Designing a nanobody against a ribosomal subunit interface protein

The target is a ribosomal subunit interface protein from Planctomycetota, possibly a single domain of it: MTLTILVRGVEGGAKLKELADKKFSSGLRRFEAVIRKATVKLEDETGPRKQTVDKVCTVELKLARGGELRVREVGDNFTGVINTALDRIKAALSRSVGRMKRGVGEG

The starting nanobody, numbered sequentially along its chain, is: AVQLQASGGGFVQPGGSLRLSCAASGFTKPIYVMGWFRQAPGKEREFVSAIEWIGGSTYYADSVKGRFTISRDNSKNTVYLQMNSLRAEDTATYYCAATDAISSSVSRRAYYEYWGQGTQVTVSS

All structures and binding effects described here are computed predictions, not experimental measurements.

Problem: The first candidate carries R109Y and E113Q in the binder's CDR3 loop. What follows from removing two charges?

Solution: The pair is predicted to be severely damaging, and no reliable binding pose emerges. Binder R109 only grazes target E45, whereas binder E113 forms salt bridges with target R70 and R72. Neutral glutamine cannot keep those bridges, making E113Q the likelier cause.

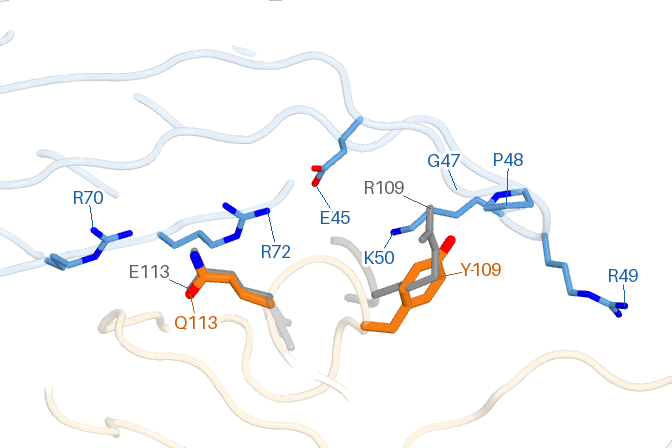
R109Y and E113Q near target E45, R70 and R72, with old side chains gray, new ones orange and target residues blue. Here and below, any dashes link polar atoms that lie close in one sampled model; only those that persist from model to model count as bonds in the text.

Problem: What if two small CDR3 residues become charged, through A101E and S103R?

Solution: This is predicted to be highly damaging. Binder A101 rests against target R70, V71 and R72, while binder S103 hydrogen-bonds to target E73 and the R72 backbone. The new charges look complementary, yet the pose becomes uncertain. Perhaps long side chains fit poorly so close to this target strand.

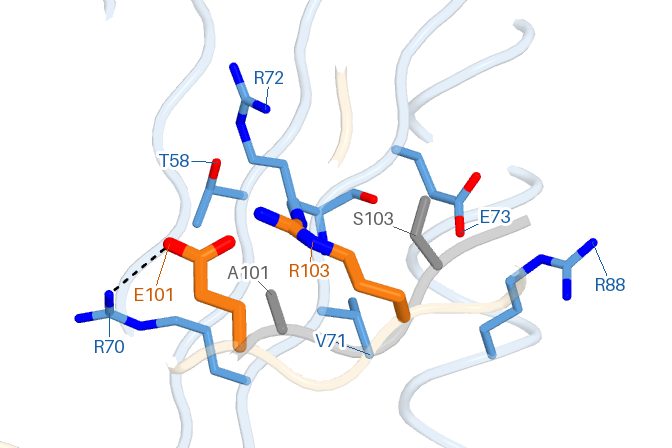
A101E and S103R beside target R70, V71, R72 and E73.

Problem: How does the binder fare with K29F in CDR1 and A110G in CDR3?

Solution: The predicted effect is very damaging, with no dependable pose. Phenylalanine cannot replace the salt bridges from binder K29 to target E60 and E68. Glycine lacks the methyl group that binder A110 sets against target D54 and V74. Either loss could be responsible.

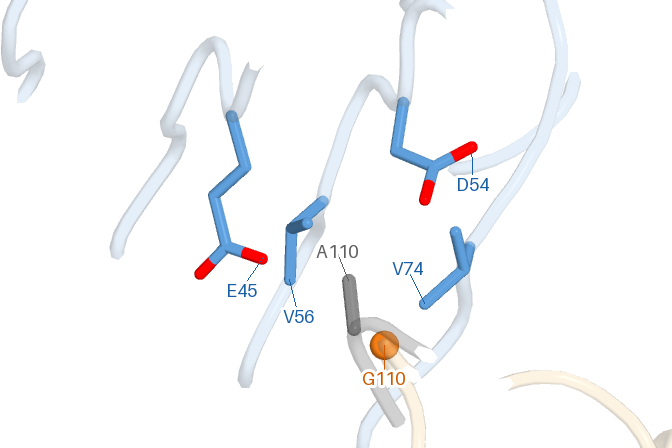
A110G with target E45, D54, V56 and V74.

Problem: The next candidate pairs A101G with R108Y. What do glycine and tyrosine bring to CDR3?

Solution: Together they are predicted to be strongly damaging. Binder R108 forms salt bridges with target D54 and D76 and a hydrogen bond to the target V53 backbone. Tyrosine gives up the charge, while glycine trims the packing at binder position 101 and may loosen the loop. The complex cannot be modelled with confidence.

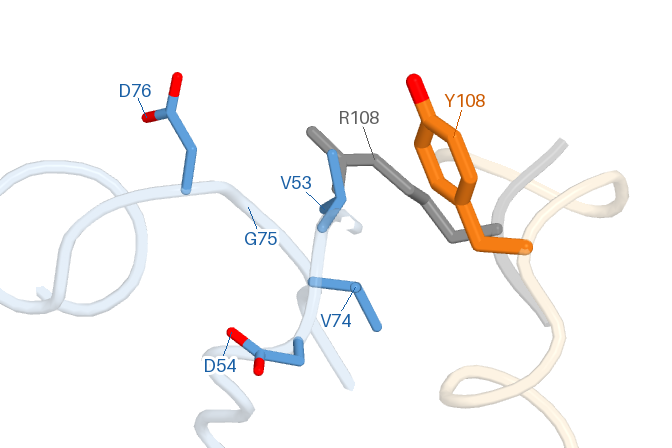
R108Y among target V53, D54, V74 and D76.

Problem: Can leucine stand in for two CDR3 acids, as in D100L and E113L?

Solution: The exchange is predicted to be severely damaging. Binder D100 pairs with target R70, and binder E113 with both target R70 and R72. Leucine offers these arginines no countercharge, which plausibly explains why no convincing pose remains.

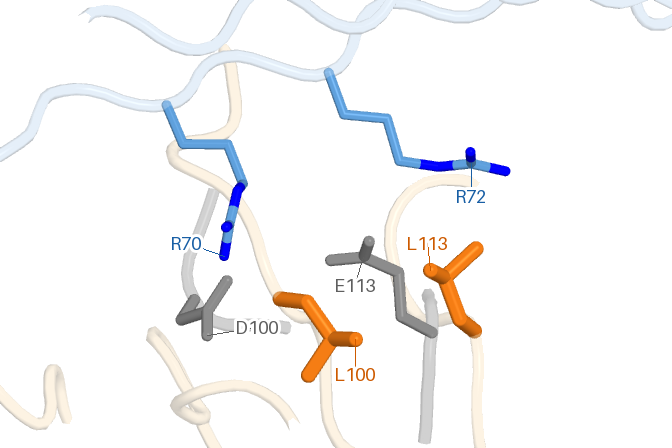
D100L and E113L opposite target R70 and R72.

Problem: What happens when R108L and E113W put two hydrophobic side chains into CDR3?

Solution: The prediction is a heavily damaging change, with no settled pose. The binder gives up the charges that meet target D54 and D76 on one hand, and target R70 and R72 on the other. Added nonpolar surface apparently does not compensate.

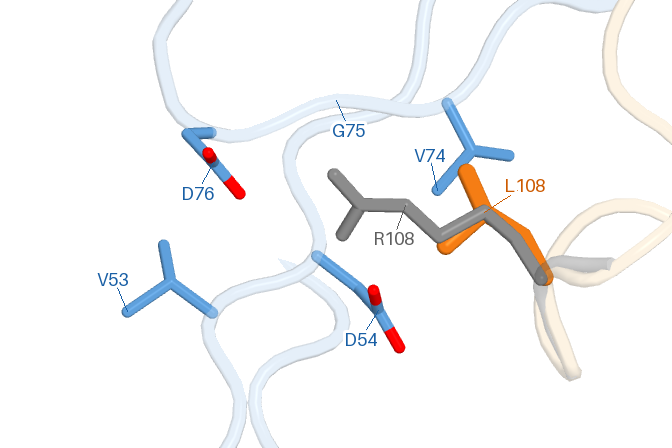
R108L, overlaid on the working design's pose, near target D54, V74 and D76.

Problem: Suppose the binder gains bulk through I102W and A110R. How does it respond?

Solution: This candidate is predicted to be very damaging. Binder I102 makes backbone hydrogen bonds with target R70 and R72, and its side chain lies against target V71 and R88. Tryptophan may be too large there, but with no trustworthy pose its effect cannot be separated from that of the new arginine.

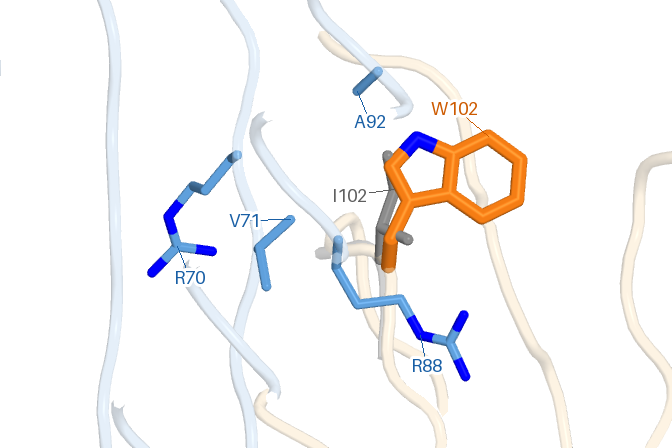
I102W with target R70, V71, R88 and A92.

Problem: What is the effect of S104T and E113Y, both in CDR3?

Solution: They are predicted to be highly damaging, leaving the binder's placement unresolved. Binder S104 hydrogen-bonds to target E73, and threonine at least keeps a hydroxyl. Tyrosine removes the charge facing target R70 and R72. Suspicion falls again on losing binder E113, although it has never been changed alone.

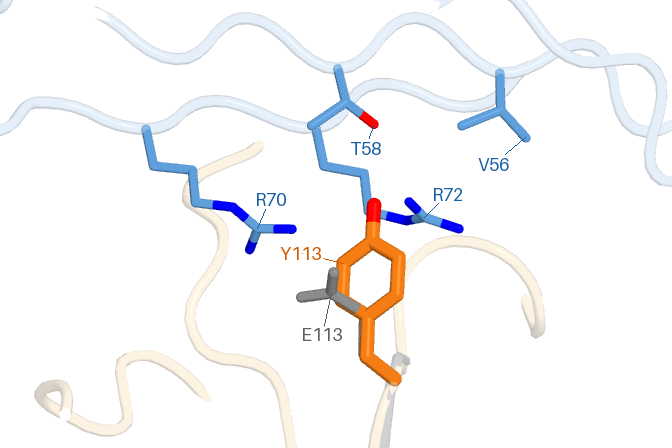
E113Y, overlaid on the working design's pose, with target V56, T58, R70 and R72.

Problem: Now take E52I in CDR2 with I102L in CDR3. Which way does this candidate go?

Solution: It is predicted to be advantageous and replaces the starting sequence as the working design. Binder L102 keeps the backbone bonds to target R70 and R72 and the packing against V71, though contact with target R88 drops away. Binder position 52 has no stable contact before or after. The contacts do not explain the gain.

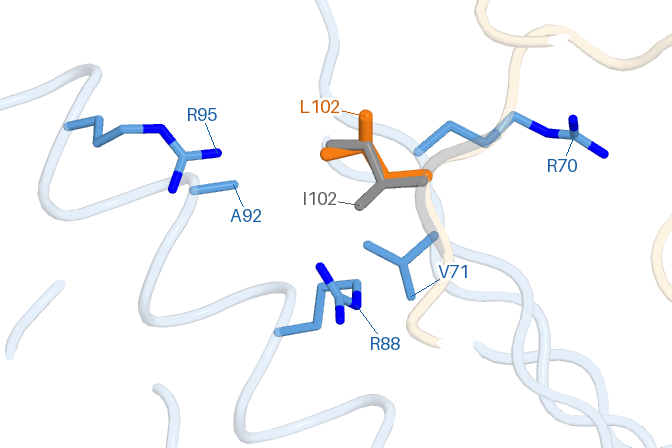
I102L beside target R70, V71, R88, A92 and R95.

Problem: Building on that design, what do the adjacent mutations L102P and S103P do?

Solution: They are predicted to be severely damaging, and no reliable pose is found. Binder L102 pairs its backbone with the target strand, and binder S103 bonds to target R72 and E73. Proline has neither a backbone NH nor a hydroxyl, and it restricts the chain's shape, so it probably disrupts this pairing.

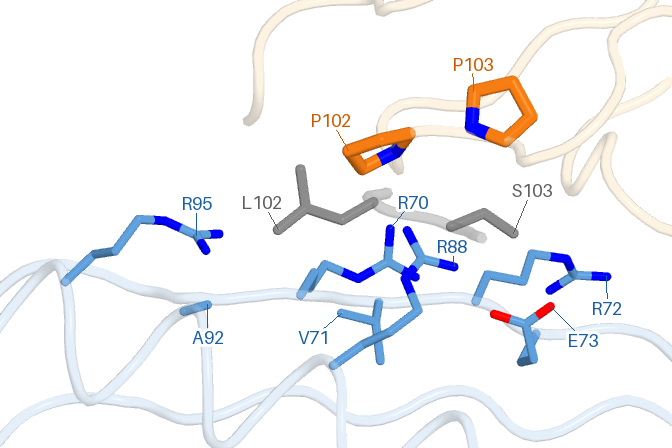
L102P and S103P along target R70, V71, R72 and E73.

Problem: What if an arginine moves along CDR3, through R108Y and A110R?

Solution: A strongly damaging result is predicted, without a credible pose. In the working design, binder R108 bridges to target D54 and D76, and binder A110 touches target D54 and V74. An arginine two positions along seems unable to make up for the one removed, though neither mutation is tested alone.

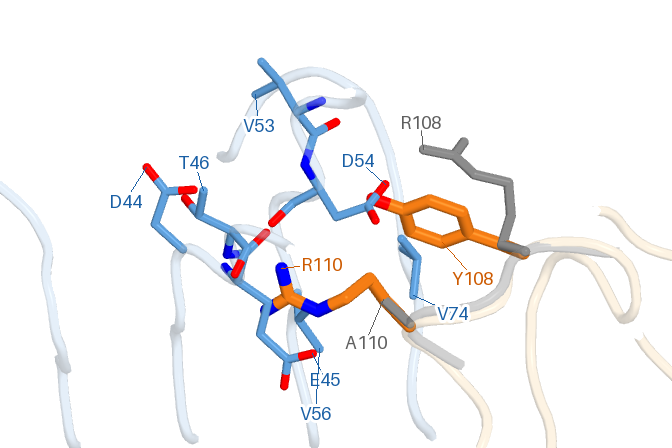
R108Y and A110R, overlaid on the working design's pose, near target E45, D54, V56 and V74.

Problem: And how does A110R fare alongside another CDR3 mutation, T99S?

Solution: This pair is predicted to be strongly advantageous, and both mutations enter the working design. Binder R110 keeps alanine's contacts, adds packing against target E45 and V56, and forms a salt bridge with E45, despite lying near the like-charged target R72. Binder L102 also picks up contact with target R88, while binder position 99 only brushes target R70 either way.

The new contacts suggest that arginine drives the gain. If so, the earlier A110R candidates probably suffer from their partners, I102W and R108Y. A poor result for a pair need not condemn both members.

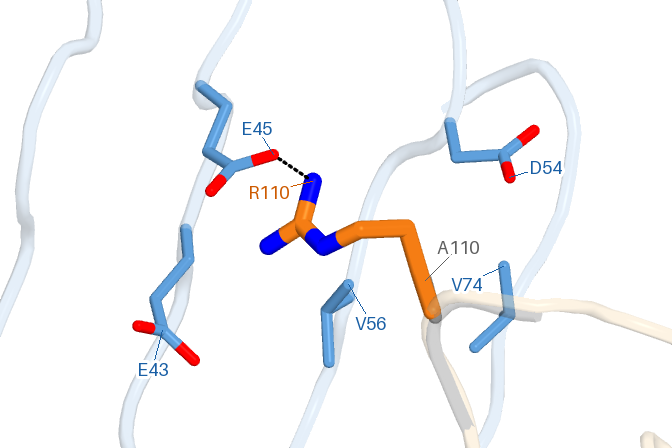
A110R among target E43, E45, D54, V56 and V74.

Problem: What comes of enlarging two CDR3 side chains with A101F and S104M?

Solution: The combination is predicted to be very damaging. Binder F101 adds packing against target T58 and binder M104 reaches target T84, but the serine's side-chain bond to target E73 disappears. Despite some new contacts elsewhere, salt bridges also vanish between binder K29 and target E60, and between binder E113 and target R70. The polar losses appear to outweigh the extra packing.

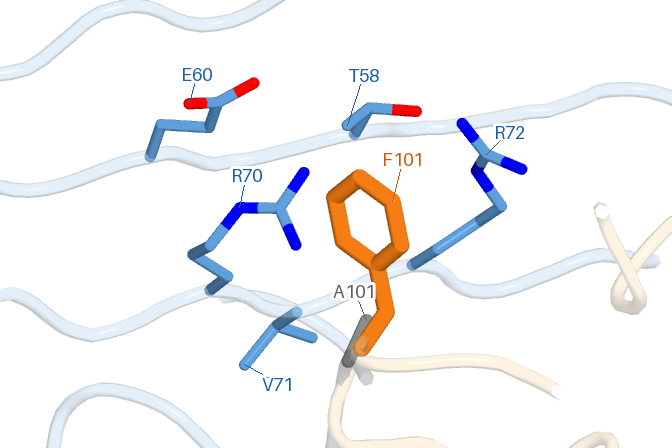
A101F with target T58, E60, R70, V71 and R72.

Problem: How do two glutamines, L102Q and S103Q, suit the binder's loop?

Solution: They are predicted to be highly damaging, and the pose is left uncertain. Glutamine can still form backbone bonds, so the side chains are the likely trouble. One puts a polar amide where leucine meets target V71 and R88, and the other may be too long to reproduce serine's bonds to target R72 and E73.

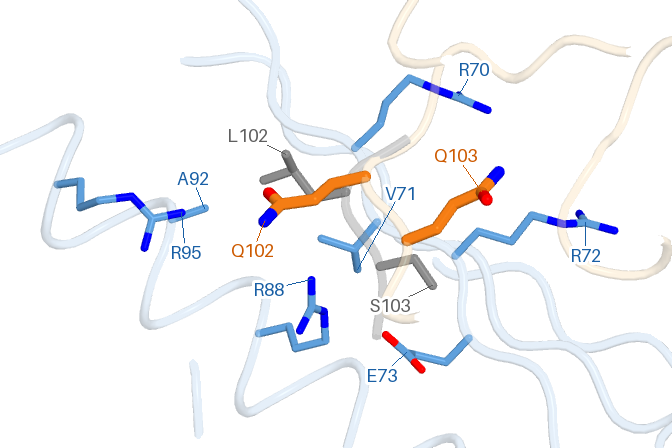
L102Q and S103Q near target V71, R72, E73 and R88.

Problem: The next candidate combines A101L and R110N in CDR3. What should we expect?

Solution: The predicted outcome is severely damaging, with no dependable pose. Asparagine lacks the reach and charge that binder R110 brings to target E45, and leucine may crowd the strand where binder A101 sits. Their separate shares are unknown.

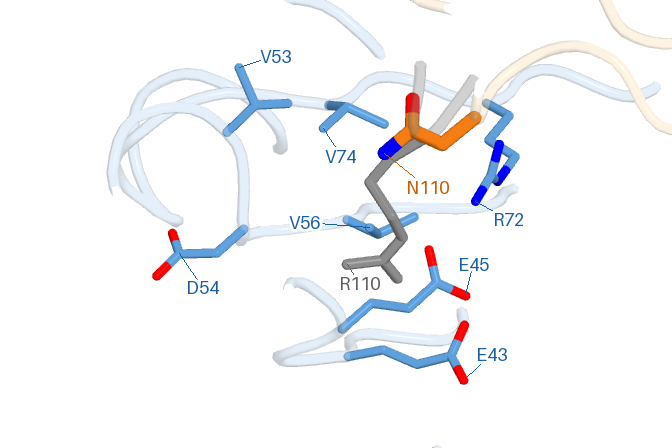
R110N with target E45, D54, V56, R72 and V74.

Problem: Where do S103M and R108I, two nonpolar replacements, leave the binder?

Solution: They are predicted to be heavily damaging, and no clear pose results. Methionine lacks the hydroxyl that binder S103 offers target R72 and E73. Isoleucine might still lean on target V74, but cannot form the salt bridge from binder R108 to target D54. Both losses may matter.

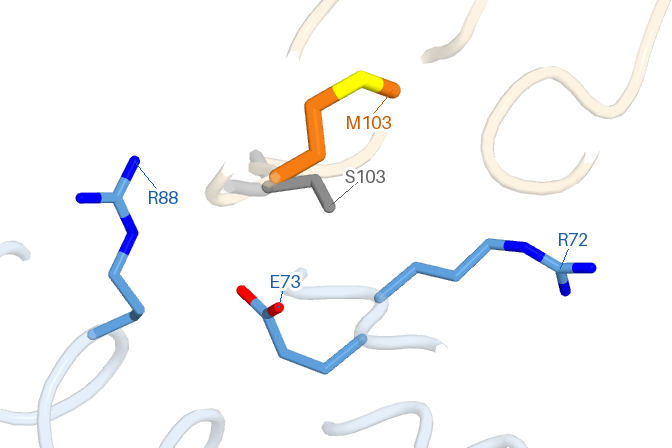
S103M beside target R72, E73 and R88.

Problem: What about V33A in CDR1 together with I54N in CDR2?

Solution: These mutations are predicted to be advantageous, and both are kept. Neither binder position makes a lasting contact with the target, before or after. Reducing hydrophobic bulk might influence how the loops settle, but the contacts offer no explanation.

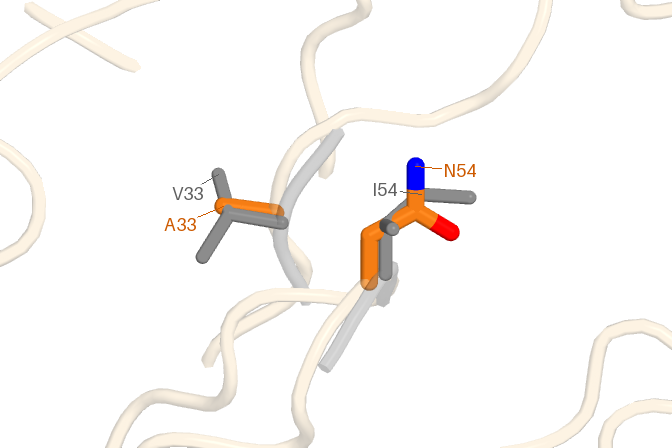
V33A and I54N in the binder, with no target residue close enough to be drawn.

The best design overall carries V33A, E52I, I54N, T99S, I102L and A110R, a set predicted to be strongly advantageous relative to the start: AVQLQASGGGFVQPGGSLRLSCAASGFTKPIYAMGWFRQAPGKEREFVSAIIWNGGSTYYADSVKGRFTISRDNSKNTVYLQMNSLRAEDTATYYCAASDALSSSVSRRRYYEYWGQGTQVTVSS

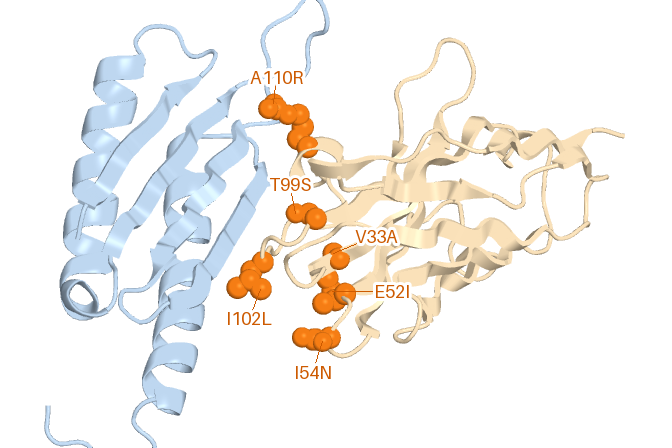
The final complex, with the target pale blue, the binder pale orange and side chains that differ from the start as orange spheres.

What, then, does this target want? The predictions favor a CDR3 that lies along the target strand from R70 to V74. That means a small alanine at binder position 101, an aliphatic residue such as leucine at 102 with its backbone free to pair, and serines at 103 to 105 to hydrogen-bond with target E73.

Around that core, they favor matched charges: binder K29 for target E60 and E68, binder D100 for target R70, binder E113 for target R70 and R72, and binder R108 for target D54. Arginine also suits binder position 110, where it lies against target E45, D54, V56 and V74. In the final model it bonds to the target D54 backbone and no longer shows the E45 salt bridge, so its reach may matter as much as its charge.

The predictions disfavor neutralizing these charges, or putting proline or bulkier side chains into binder positions 101 to 104. Because every candidate changes two residues, each preference at a single position remains an inference.